Side-chain changes in an antibody against a stress responsive A/B barrel domain

The surface this antibody covers is mostly helical, bordered by loops and strand residues, and it mixes nonpolar side chains with charges of both signs. It belongs to the target, a stress responsive A/B barrel domain from Eubacteriales. The binder is an Fv, made of paired heavy-chain and light-chain variable domains.

Target sequence: MVRHVIIWDLKEGLTDRESVKAEIKQKLEALAGVVPGLAEIHVYTDLLDSSKGDLMLDSLFESREALAGYQIHPEHLKAAEVVRGAASHRSCADIEI

Starting design: VH: QVQLVQSGAEVKKPGASVKVSCKASGYTFTNAFINWVRQAPGQGLEWMGWIFSGWDEKDYAQKVQGRVTMTADTSTSTAYMDLRSLRSDDTAVYYCARLVYYGKSIIIDVWGQGTTVTVSS VL: DIVMTQTPLSLSVTPGQPASISCKSSQSVKNSNGTNLLYWYLQKPGQPPQLLIYEASKRFSGVPDRFSGSGSGTDFTLKISRVEAEDVGIYYCMQLRHLRLTFGQGTKVEIK

Computed backbone of the complex, before any changes:
Amino acid sequence: MVRHVIIWDLKEGLTDRESVKAEIKQKLEALAGVVPGLAEIHVYTDLLDSSKGDLMLDSLFESREALAGYQIHPEHLKAAEVVRGAASHRSCADIEI
Amino acid sequence: QVQLVQSGAEVKKPGASVKVSCKASGYTFTNAFINWVRQAPGQGLEWMGWIFSGWDEKDYAQKVQGRVTMTADTSTSTAYMDLRSLRSDDTAVYYCARLVYYGKSIIIDVWGQGTTVTVSS
Amino acid sequence: DIVMTQTPLSLSVTPGQPASISCKSSQSVKNSNGTNLLYWYLQKPGQPPQLLIYEASKRFSGVPDRFSGSGSGTDFTLKISRVEAEDVGIYYCMQLRHLRLTFGQGTKVEIK
């Protein structure tokens, strides 16, 4: 299995930061049961003050191939468009477990 | 209307490098993988690697690991394959091809026209 | 890496007659959803490969219905019910079960 973790920084000057976080969470978590091989998906919007980032994605895939399919899946691309409009930075860690 | 248009033929000496370009049009470049596949004269197809232009993620075939670098320029919708320390057995036609969703399926549907690279003394 | 083995490597066919090409993989190309990630390509002389069949049995858009694919797991077949002159070229099977793609050796189809 593959764990896929993303931390995003949101752009400075965004209006309605909490509304943007909620939309990203809703769209990404809605991929559960839609994207083949996506076993778990969670978006955390209320990170502790010790965090360096504004949002965290924690997802689990059955294989590297399932993760690749997710990247180009039409429903994920819709969610990614919202993230791209709101995020200034993205850090990614992928581990095989 | 989806197209992948590759750079022109190259003639190189052993030990040199070649950089092949693959310009995409007709789709959102950051939504697909670009695969590189080569074909030596009279031989079959050999996968060299892929790049996901959305996040600059990549993986290379073992045979070319250490000699190849694949990059993507999202501002020009262009993928590049840079092969170094060329040998005569690198003589081939080099293709780029996109991996996308087609309905509920993943496919490689569009190929570039190919770039002939000749490595000779 | 998954090794793909095609037979025959060359096939000479009288126009209008059927042709059959076998592809065997060293391990299953079926994913956890039961989908066979096996593909067939035709490379006509002087052209890049073109997609014929995806997921073992599905014809890609614009592909004539004389082409059919079958099989599961490790054993796959491409059939051409009536070979035409435009079908000349080299046929490749390919797997996407692992993103490190591998192709069969190719089957050259010629008209006699």
């Amino acid at each position: 299995m593959v764990r896929h973790v993303i931390i995003w920084d949101l752009k400075e000057g965004l209006t309605d930061r909490e509304s943007v976080k909620a939309e990203i969470k809703q769209k990404l978590e809605a991929l559960a049961g839609v994207v083949p091989g996506l076993a778990e998906i969670h978006v955390y919007t209320d990170l502790l003050d010790s965090s360096k980032g504004d949002l965290m994605l924690d997802s689990l895939f059955e294989s590297r191939e399932a993760l690749a399919g997710y990247q180009i899946h039409p429903e994920h691309l819709k969610a990614a468009e919202v993230v791209r409009g709101a995020a200034s930075h993205r850090s990614c860690a992928d581990i095989e477990i | 209307q989806v197209q992948l248009v590759q750079s022109g033929a190259e003639v190189k000496k052993p030990g040199a490098s070649v950089k092949v370009s693959c310009k995409a049009s007709g789709y959102t470049f950051t939504n697909a993988f670009i695969n590189w596949v080569r074909q030596a004269p009279g031989q079959g197809l050999e996968w060299m690697g892929w790049i996901f232009s959305g996040w600059d993620e990549k993986d290379y075939a073992q045979k070319v690991q250490g000699r190849v670098t694949m990059t993507a320029d999202t501002s020009t919708s262009t993928a590049y394959m840079d092969l170094r320390s060329l040998r005569s057995d690198d003589t081939a036609v080099y293709y780029c091809a996109r991996l996308v969703y087609y309905g509920k399926s993943i496919i490689i549907d569009v190929w570039g026209q190919g770039t002939t690279v000749t490595v000779s003394s | 890496d998954i090794v793909m083995t095609q037979t025959p490597l060359s096939l000479s066919v009288t126009p209008g007659q059927p042709a059959s090409i076998s592809c065997k993989s060293s391990q299953s190309v079926k994913n956890s959803n039961g989908t066979n990630l096996l593909y067939w390509y035709l490379q006509k002389p002087g052209q890049p490969p073109q997609l014929l069949i995806y997921e073992a049995s599905k014809r890609f858009s614009g592909v004539p219905d004389r082409f059919s694919g079958s099989g599961s797991g490790t054993d796959f077949t491409l059939k051409i019910s009536r070979v035409e002159a435009e079908d000349v070229g080299i046929y490749y099977c390919m797997q996407l079960r692992h993103l490190r793609l591998t192709f069969g050796q190719g089957t050259k189809v010629e008209i006699k």

Every structure and every effect on binding described here comes from computation rather than experiment. Residues are numbered sequentially along each chain, without an antibody numbering scheme. Each candidate is compared with the parent, the best design so far.

Candidate 1. What happens with three heavy-chain changes, A to L at position 32, F to Y at position 52 and V to A at position 100? Prediction: The combination is computed to be strongly unfavorable. In the parent, heavy-chain F52 rests against target Q71 and I72, while the other two residues graze I72. The candidate cannot be placed reliably on the target, so no particular change or contact can be blamed.

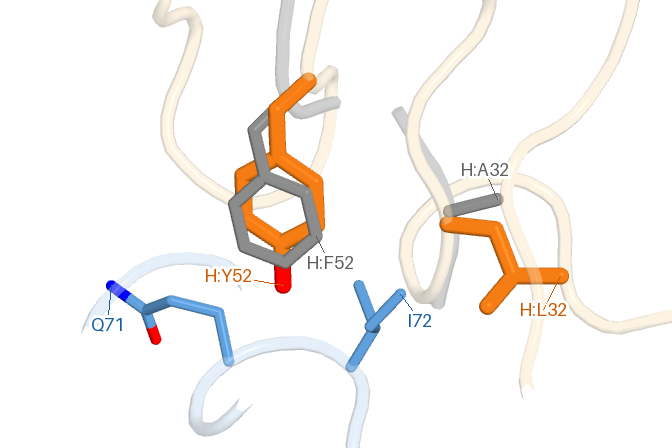
Heavy-chain F to Y at position 52 and A to L at position 32, with old side chains gray, new ones orange, and target Q71 and I72 blue. Only one of the repeated predictions is pictured each time, with dashes for its possible hydrogen bonds; only those that persist from model to model count as bonds in the text.

Candidate 2. What does heavy-chain Y to S at position 101 do? Prediction: It is predicted to be tolerated, and the parent stays. The tyrosine spans target G69, I72, H73 and P74, whereas serine reaches only I72. The ring's wider coverage apparently adds little in this parent.

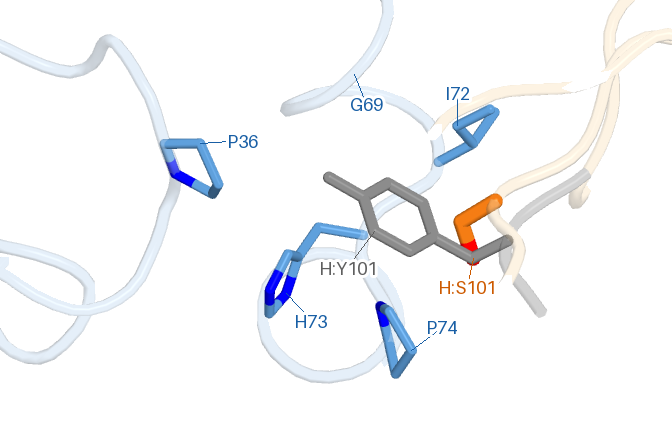
Heavy-chain Y to S at position 101, with target G69, I72, H73 and P74.

Candidate 3. How does heavy-chain W to L at position 55 fare alongside light-chain S to R at position 32 and L to Q at position 99? Prediction: This is a far poorer predicted binder. The parent's tryptophan hydrogen-bonds to target Q71 and leans on R90, its serine bonds to target E62, and its leucine meets target E65 and A68. No dependable arrangement emerges for the candidate, leaving the cause unresolved.

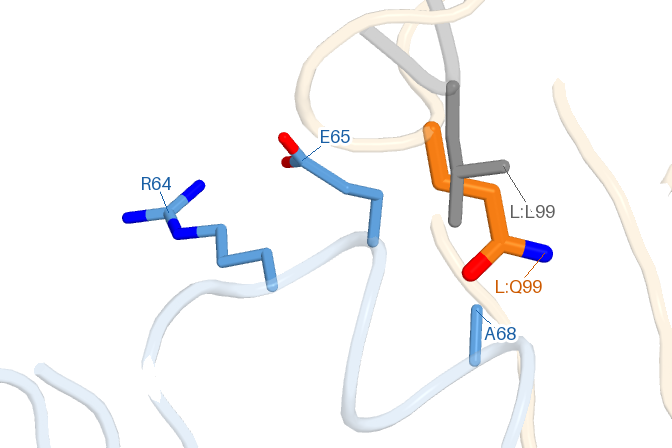
Light-chain L to Q at position 99, with target R64, E65 and A68.

Candidate 4. What follows from light-chain N to R at position 33? Prediction: The change is computed to be strongly favorable and is carried forward. In CDR-L1, asparagine only brushes target P36 and G37. Arginine lies against both and forms a salt bridge with target E62, so its length and positive charge probably suit this acidic edge. Light-chain L37 and R97 also settle against target E65, although light-chain L99 loses its backbone hydrogen bond there.

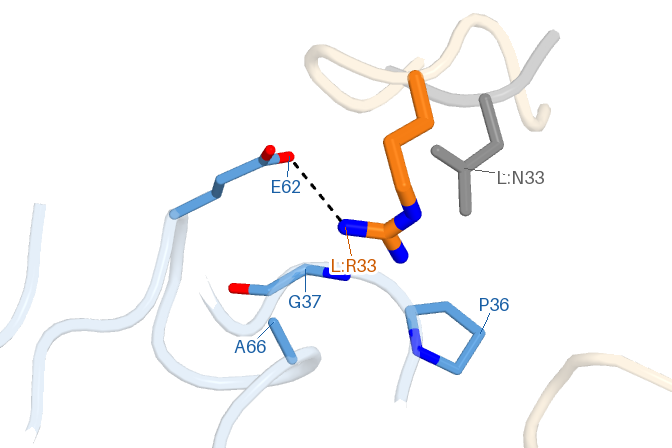
Light-chain N to R at position 33, with target P36, G37 and E62.

Candidate 5. What about heavy-chain F to S at position 52? Prediction: It is predicted to be severely damaging. The CDR-H2 phenylalanine covers target Q71 and I72, while serine makes no lasting contact. Heavy-chain W55 gains packing nearby, but that seemingly cannot replace the missing ring.

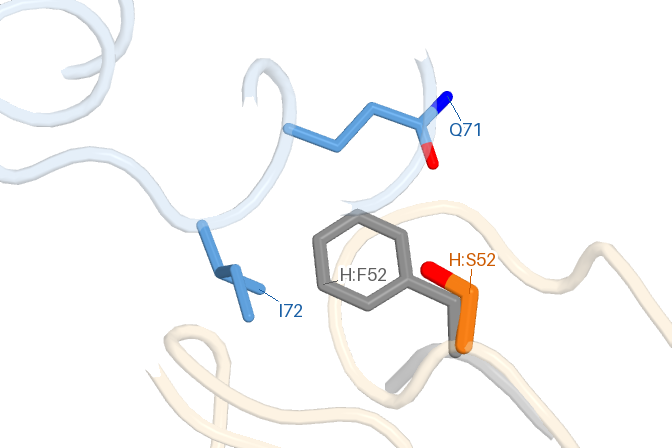
Heavy-chain F to S at position 52, with target Q71 and I72.

Candidate 6. How do heavy-chain F to I at position 29, A to S at position 32 and G to E at position 103 act together? Prediction: They give a better predicted binder, which becomes the parent. Position 32 still skims target I72, and the other two make no steady contact before or after. The benefit may be indirect, since hydrogen bonds appear from heavy-chain W55 to target Q71 and from light-chain N31 to target E65. No single change can be credited.

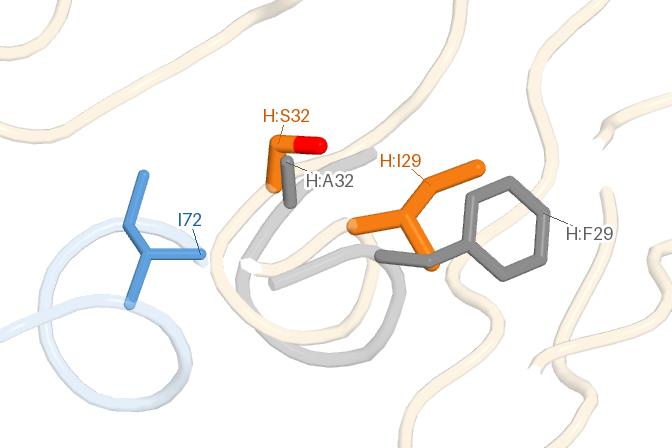
Heavy-chain A to S at position 32 and F to I at position 29, with target I72.

Candidate 7. What does heavy-chain F to Y at position 52 do alone? Prediction: It is computed to be neutral and is not retained. Tyrosine keeps the packing against target Q71 and adds a hydrogen bond to its backbone, but gives up target I72. Set beside the serine result, this suggests that the ring matters more than a hydroxyl.

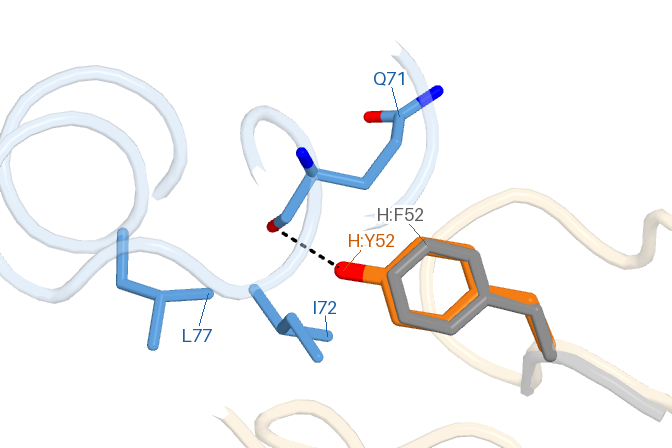
Heavy-chain F to Y at position 52, with target Q71, I72 and L77.

Candidate 8. What comes of heavy-chain F to I at position 33 and W to D at position 55, plus light-chain R to N at position 33? Prediction: The set is computed to be highly unfavorable. Isoleucine keeps target A68 but loses Q71 and I72, and asparagine forfeits the salt bridge to target E62. Aspartate preserves the bond to target Q71 and pairs with R90, yet that new salt bridge does not rescue the combination.

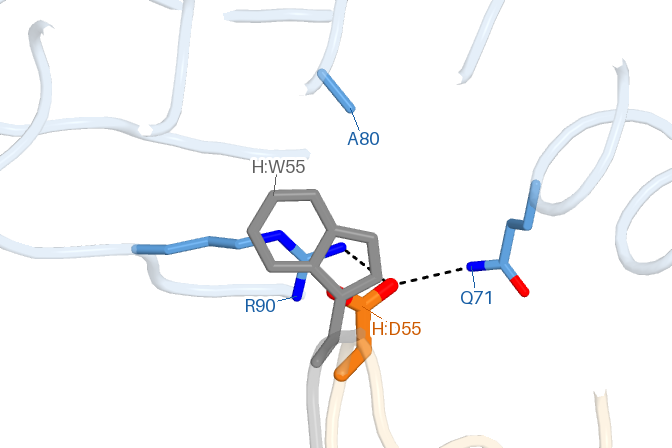
Heavy-chain W to D at position 55, with target Q71, A80 and R90.

Candidate 9. And light-chain R to N at position 33 by itself? Prediction: The result is a poorer predicted binder. Close contact with target P36, G37 and E62 fades to a light touch, and the E62 salt bridge disappears, again pointing to reach and charge. The drop is smaller than in candidate 8, implying that the heavy-chain pair there carries its own cost.

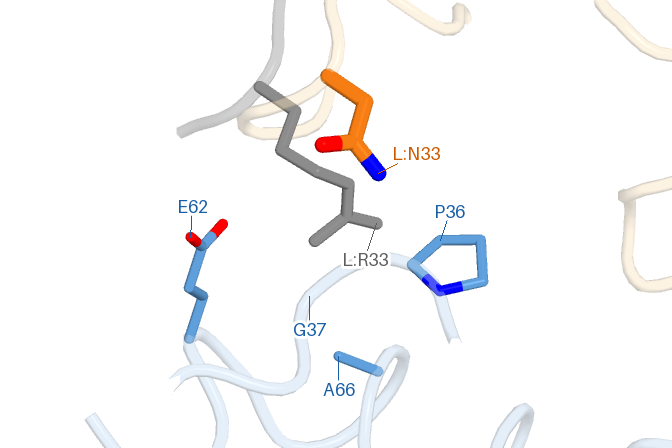
Light-chain R to N at position 33, with target P36, G37 and E62.

Candidate 10. What is the effect of light-chain R to P at position 100? Prediction: Proline is predicted to be advantageous and joins the parent. Neither residue makes steady contact with the target. Elsewhere, heavy-chain W50 gains packing against target R64 and A68, and heavy-chain W55 against target A80, while some light-chain packing is lost. Proline restricts the backbone and may reshape CDR-L3, though the contacts do not establish this.

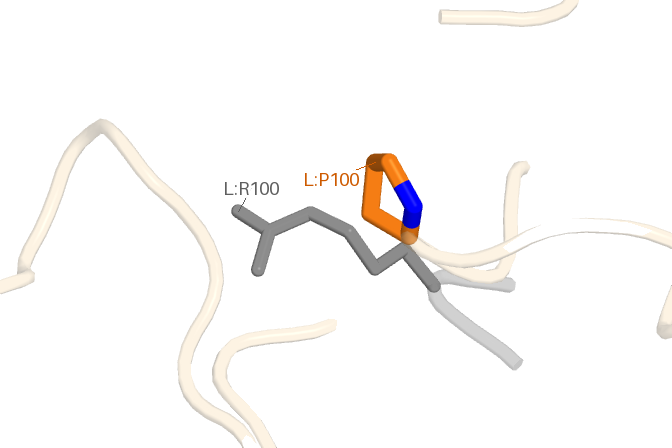
Light-chain R to P at position 100, with no target residue near enough to draw.

Candidate 11. How does heavy-chain N to H at position 31 fare? Prediction: It is an equivalent predicted binder, so asparagine stays. Both side chains lie against target L77, which seems to accept either polar neighbor. Heavy-chain E57 loses its packing against target R90 at no evident cost.

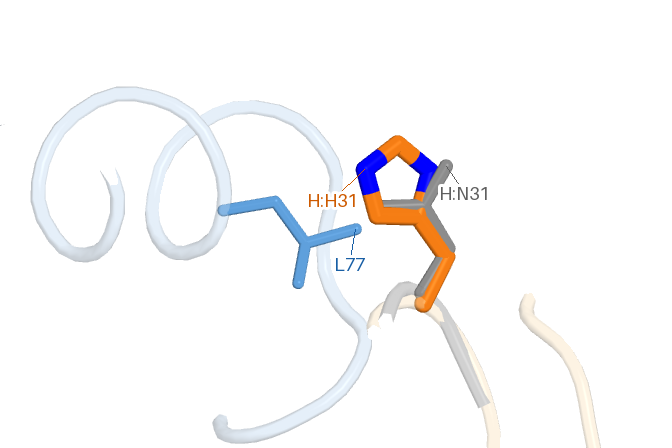
Heavy-chain N to H at position 31, with target L77.

Candidate 12. What if heavy-chain F to I at position 33 and G to L at position 54 accompany light-chain R to N at position 33? Prediction: Together they are predicted to be damaging. Isoleucine loses target Q71, leucine replaces glycine's backbone hydrogen bond to target R84 with packing, and asparagine drops the salt bridges to target E62 and E65. Heavy-chain W55 also loses its bond to target Q71. Candidate 9 makes the missing arginine a plausible contributor.

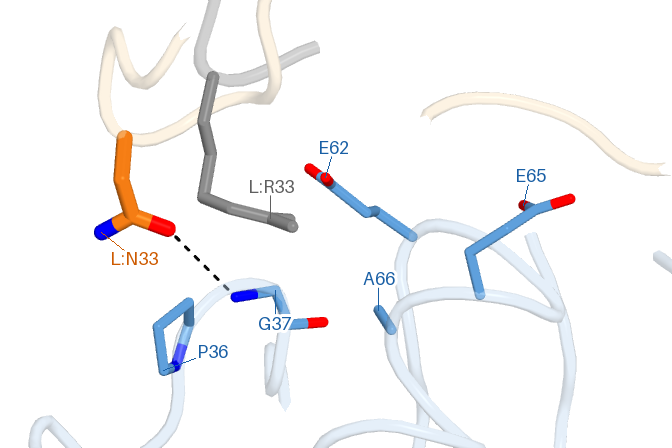
Light-chain R to N at position 33, with target P36, G37, E62 and E65.

Candidate 13. What does heavy-chain S to F at position 32 bring? Prediction: It is computed to be unfavorable. Both residues only graze target I72. Heavy-chain E57 stops packing against target R90, but candidate 11 tolerates that, so the contacts offer no clear explanation. The bulky ring might crowd its own loop.

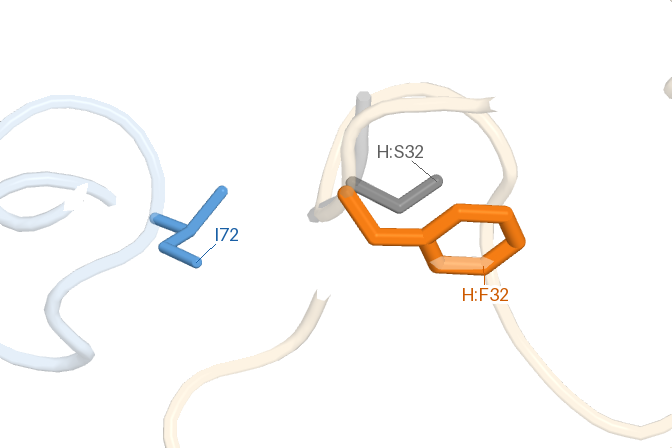
Heavy-chain S to F at position 32, with target I72.

Candidate 14. How does heavy-chain Y to H at position 101 combine with light-chain S to H at position 32 and R to Y at position 97? Prediction: A much poorer predicted binder results. The light chain loses a hydrogen bond to target E62 and a salt bridge to E65. Heavy-chain H101 keeps target P74 but not I72 or H73. The whole antibody shifts, and heavy-chain D59 loses its salt bridge to target R64. Lost polar pairing is a likely factor, though no change is isolated.

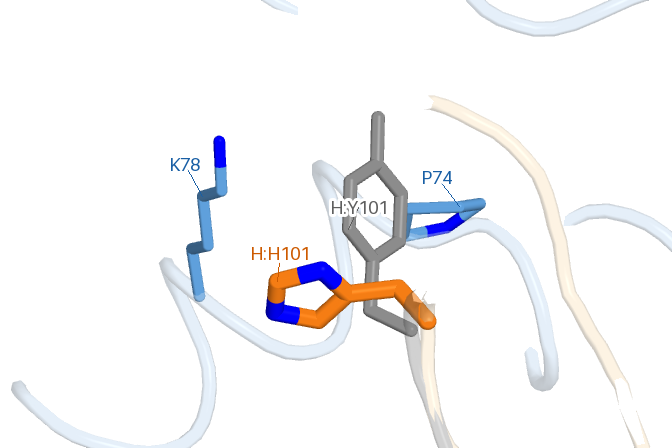
Heavy-chain Y to H at position 101, with target P74 and K78 and the parent overlaid on the new pose.

Candidate 15. What happens with heavy-chain F to Y at position 33? Prediction: Tyrosine is predicted to be tolerated, leaving the parent in place. Either ring covers target A68, Q71 and I72, probably because their shapes are so alike. Heavy-chain E57 trades a salt bridge with target R90 for one with R64.

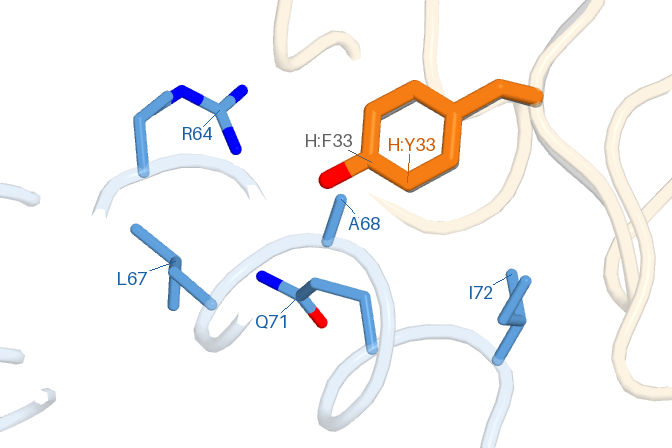
Heavy-chain F to Y at position 33, with target R64, A68, Q71 and I72.

Candidate 16. What about heavy-chain L to M at position 99? Prediction: The change is computed to be neutral and is not kept. Leucine in CDR-H3 presses against target I72, while the more flexible methionine brushes A68 and I72. Heavy-chain W50 loses its packing against target R64, yet either nonpolar side chain appears adequate.

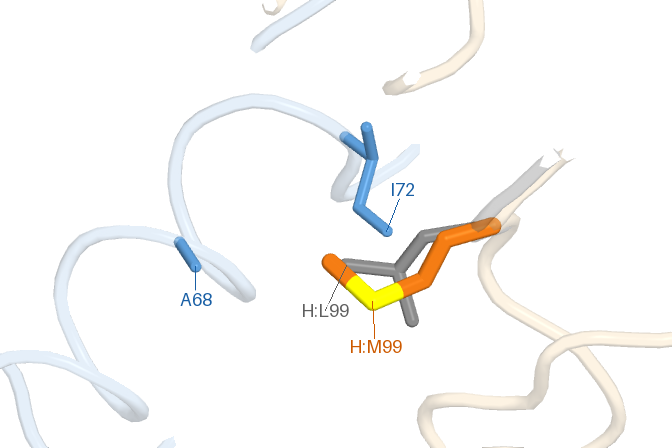
Heavy-chain L to M at position 99, with target A68 and I72.

The best design overall is candidate 10, a far better predicted binder than the start, with a confidently modelled interface. It carries heavy-chain I29, S32 and E103 and light-chain R33 and P100.

Final design: VH: QVQLVQSGAEVKKPGASVKVSCKASGYTITNSFINWVRQAPGQGLEWMGWIFSGWDEKDYAQKVQGRVTMTADTSTSTAYMDLRSLRSDDTAVYYCARLVYYEKSIIIDVWGQGTTVTVSS VL: DIVMTQTPLSLSVTPGQPASISCKSSQSVKNSRGTNLLYWYLQKPGQPPQLLIYEASKRFSGVPDRFSGSGSGTDFTLKISRVEAEDVGIYYCMQLRHLPLTFGQGTKVEIK

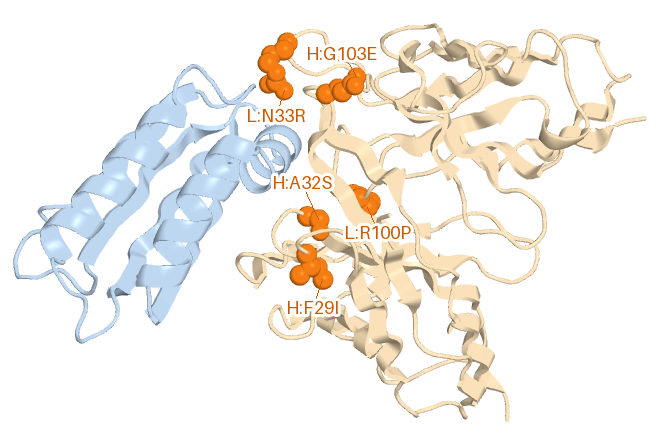
The final complex, with the target pale blue, the binder pale orange and side chains that differ from the start as orange spheres.

The predictions favor aromatic cover over the target's helical patch at A68, Q71 and I72. Heavy-chain positions 33 and 52 supply it, and each accepts phenylalanine or tyrosine. Beside them, heavy-chain W55 hydrogen-bonds to target Q71 and packs broadly, although it is never changed alone. Heavy-chain positions 31, 99 and 101 each tolerate the single change tried.

Around that patch, the predictions favor complementary charge. Target E62 and E65 are met by light-chain R33 and R97, with hydrogen bonds from light-chain N31 and S32. The evidence is clearest for a long, positive side chain at light-chain position 33. Target R64 and R90 pair with acidic heavy-chain D59 and E57.

Away from direct contact, the predictions favor light-chain P100 and the heavy-chain set of I29, S32 and E103. They argue against a small residue at heavy-chain position 52, a bulky one at heavy-chain position 32, and changes that strip the target's two glutamates of their partners.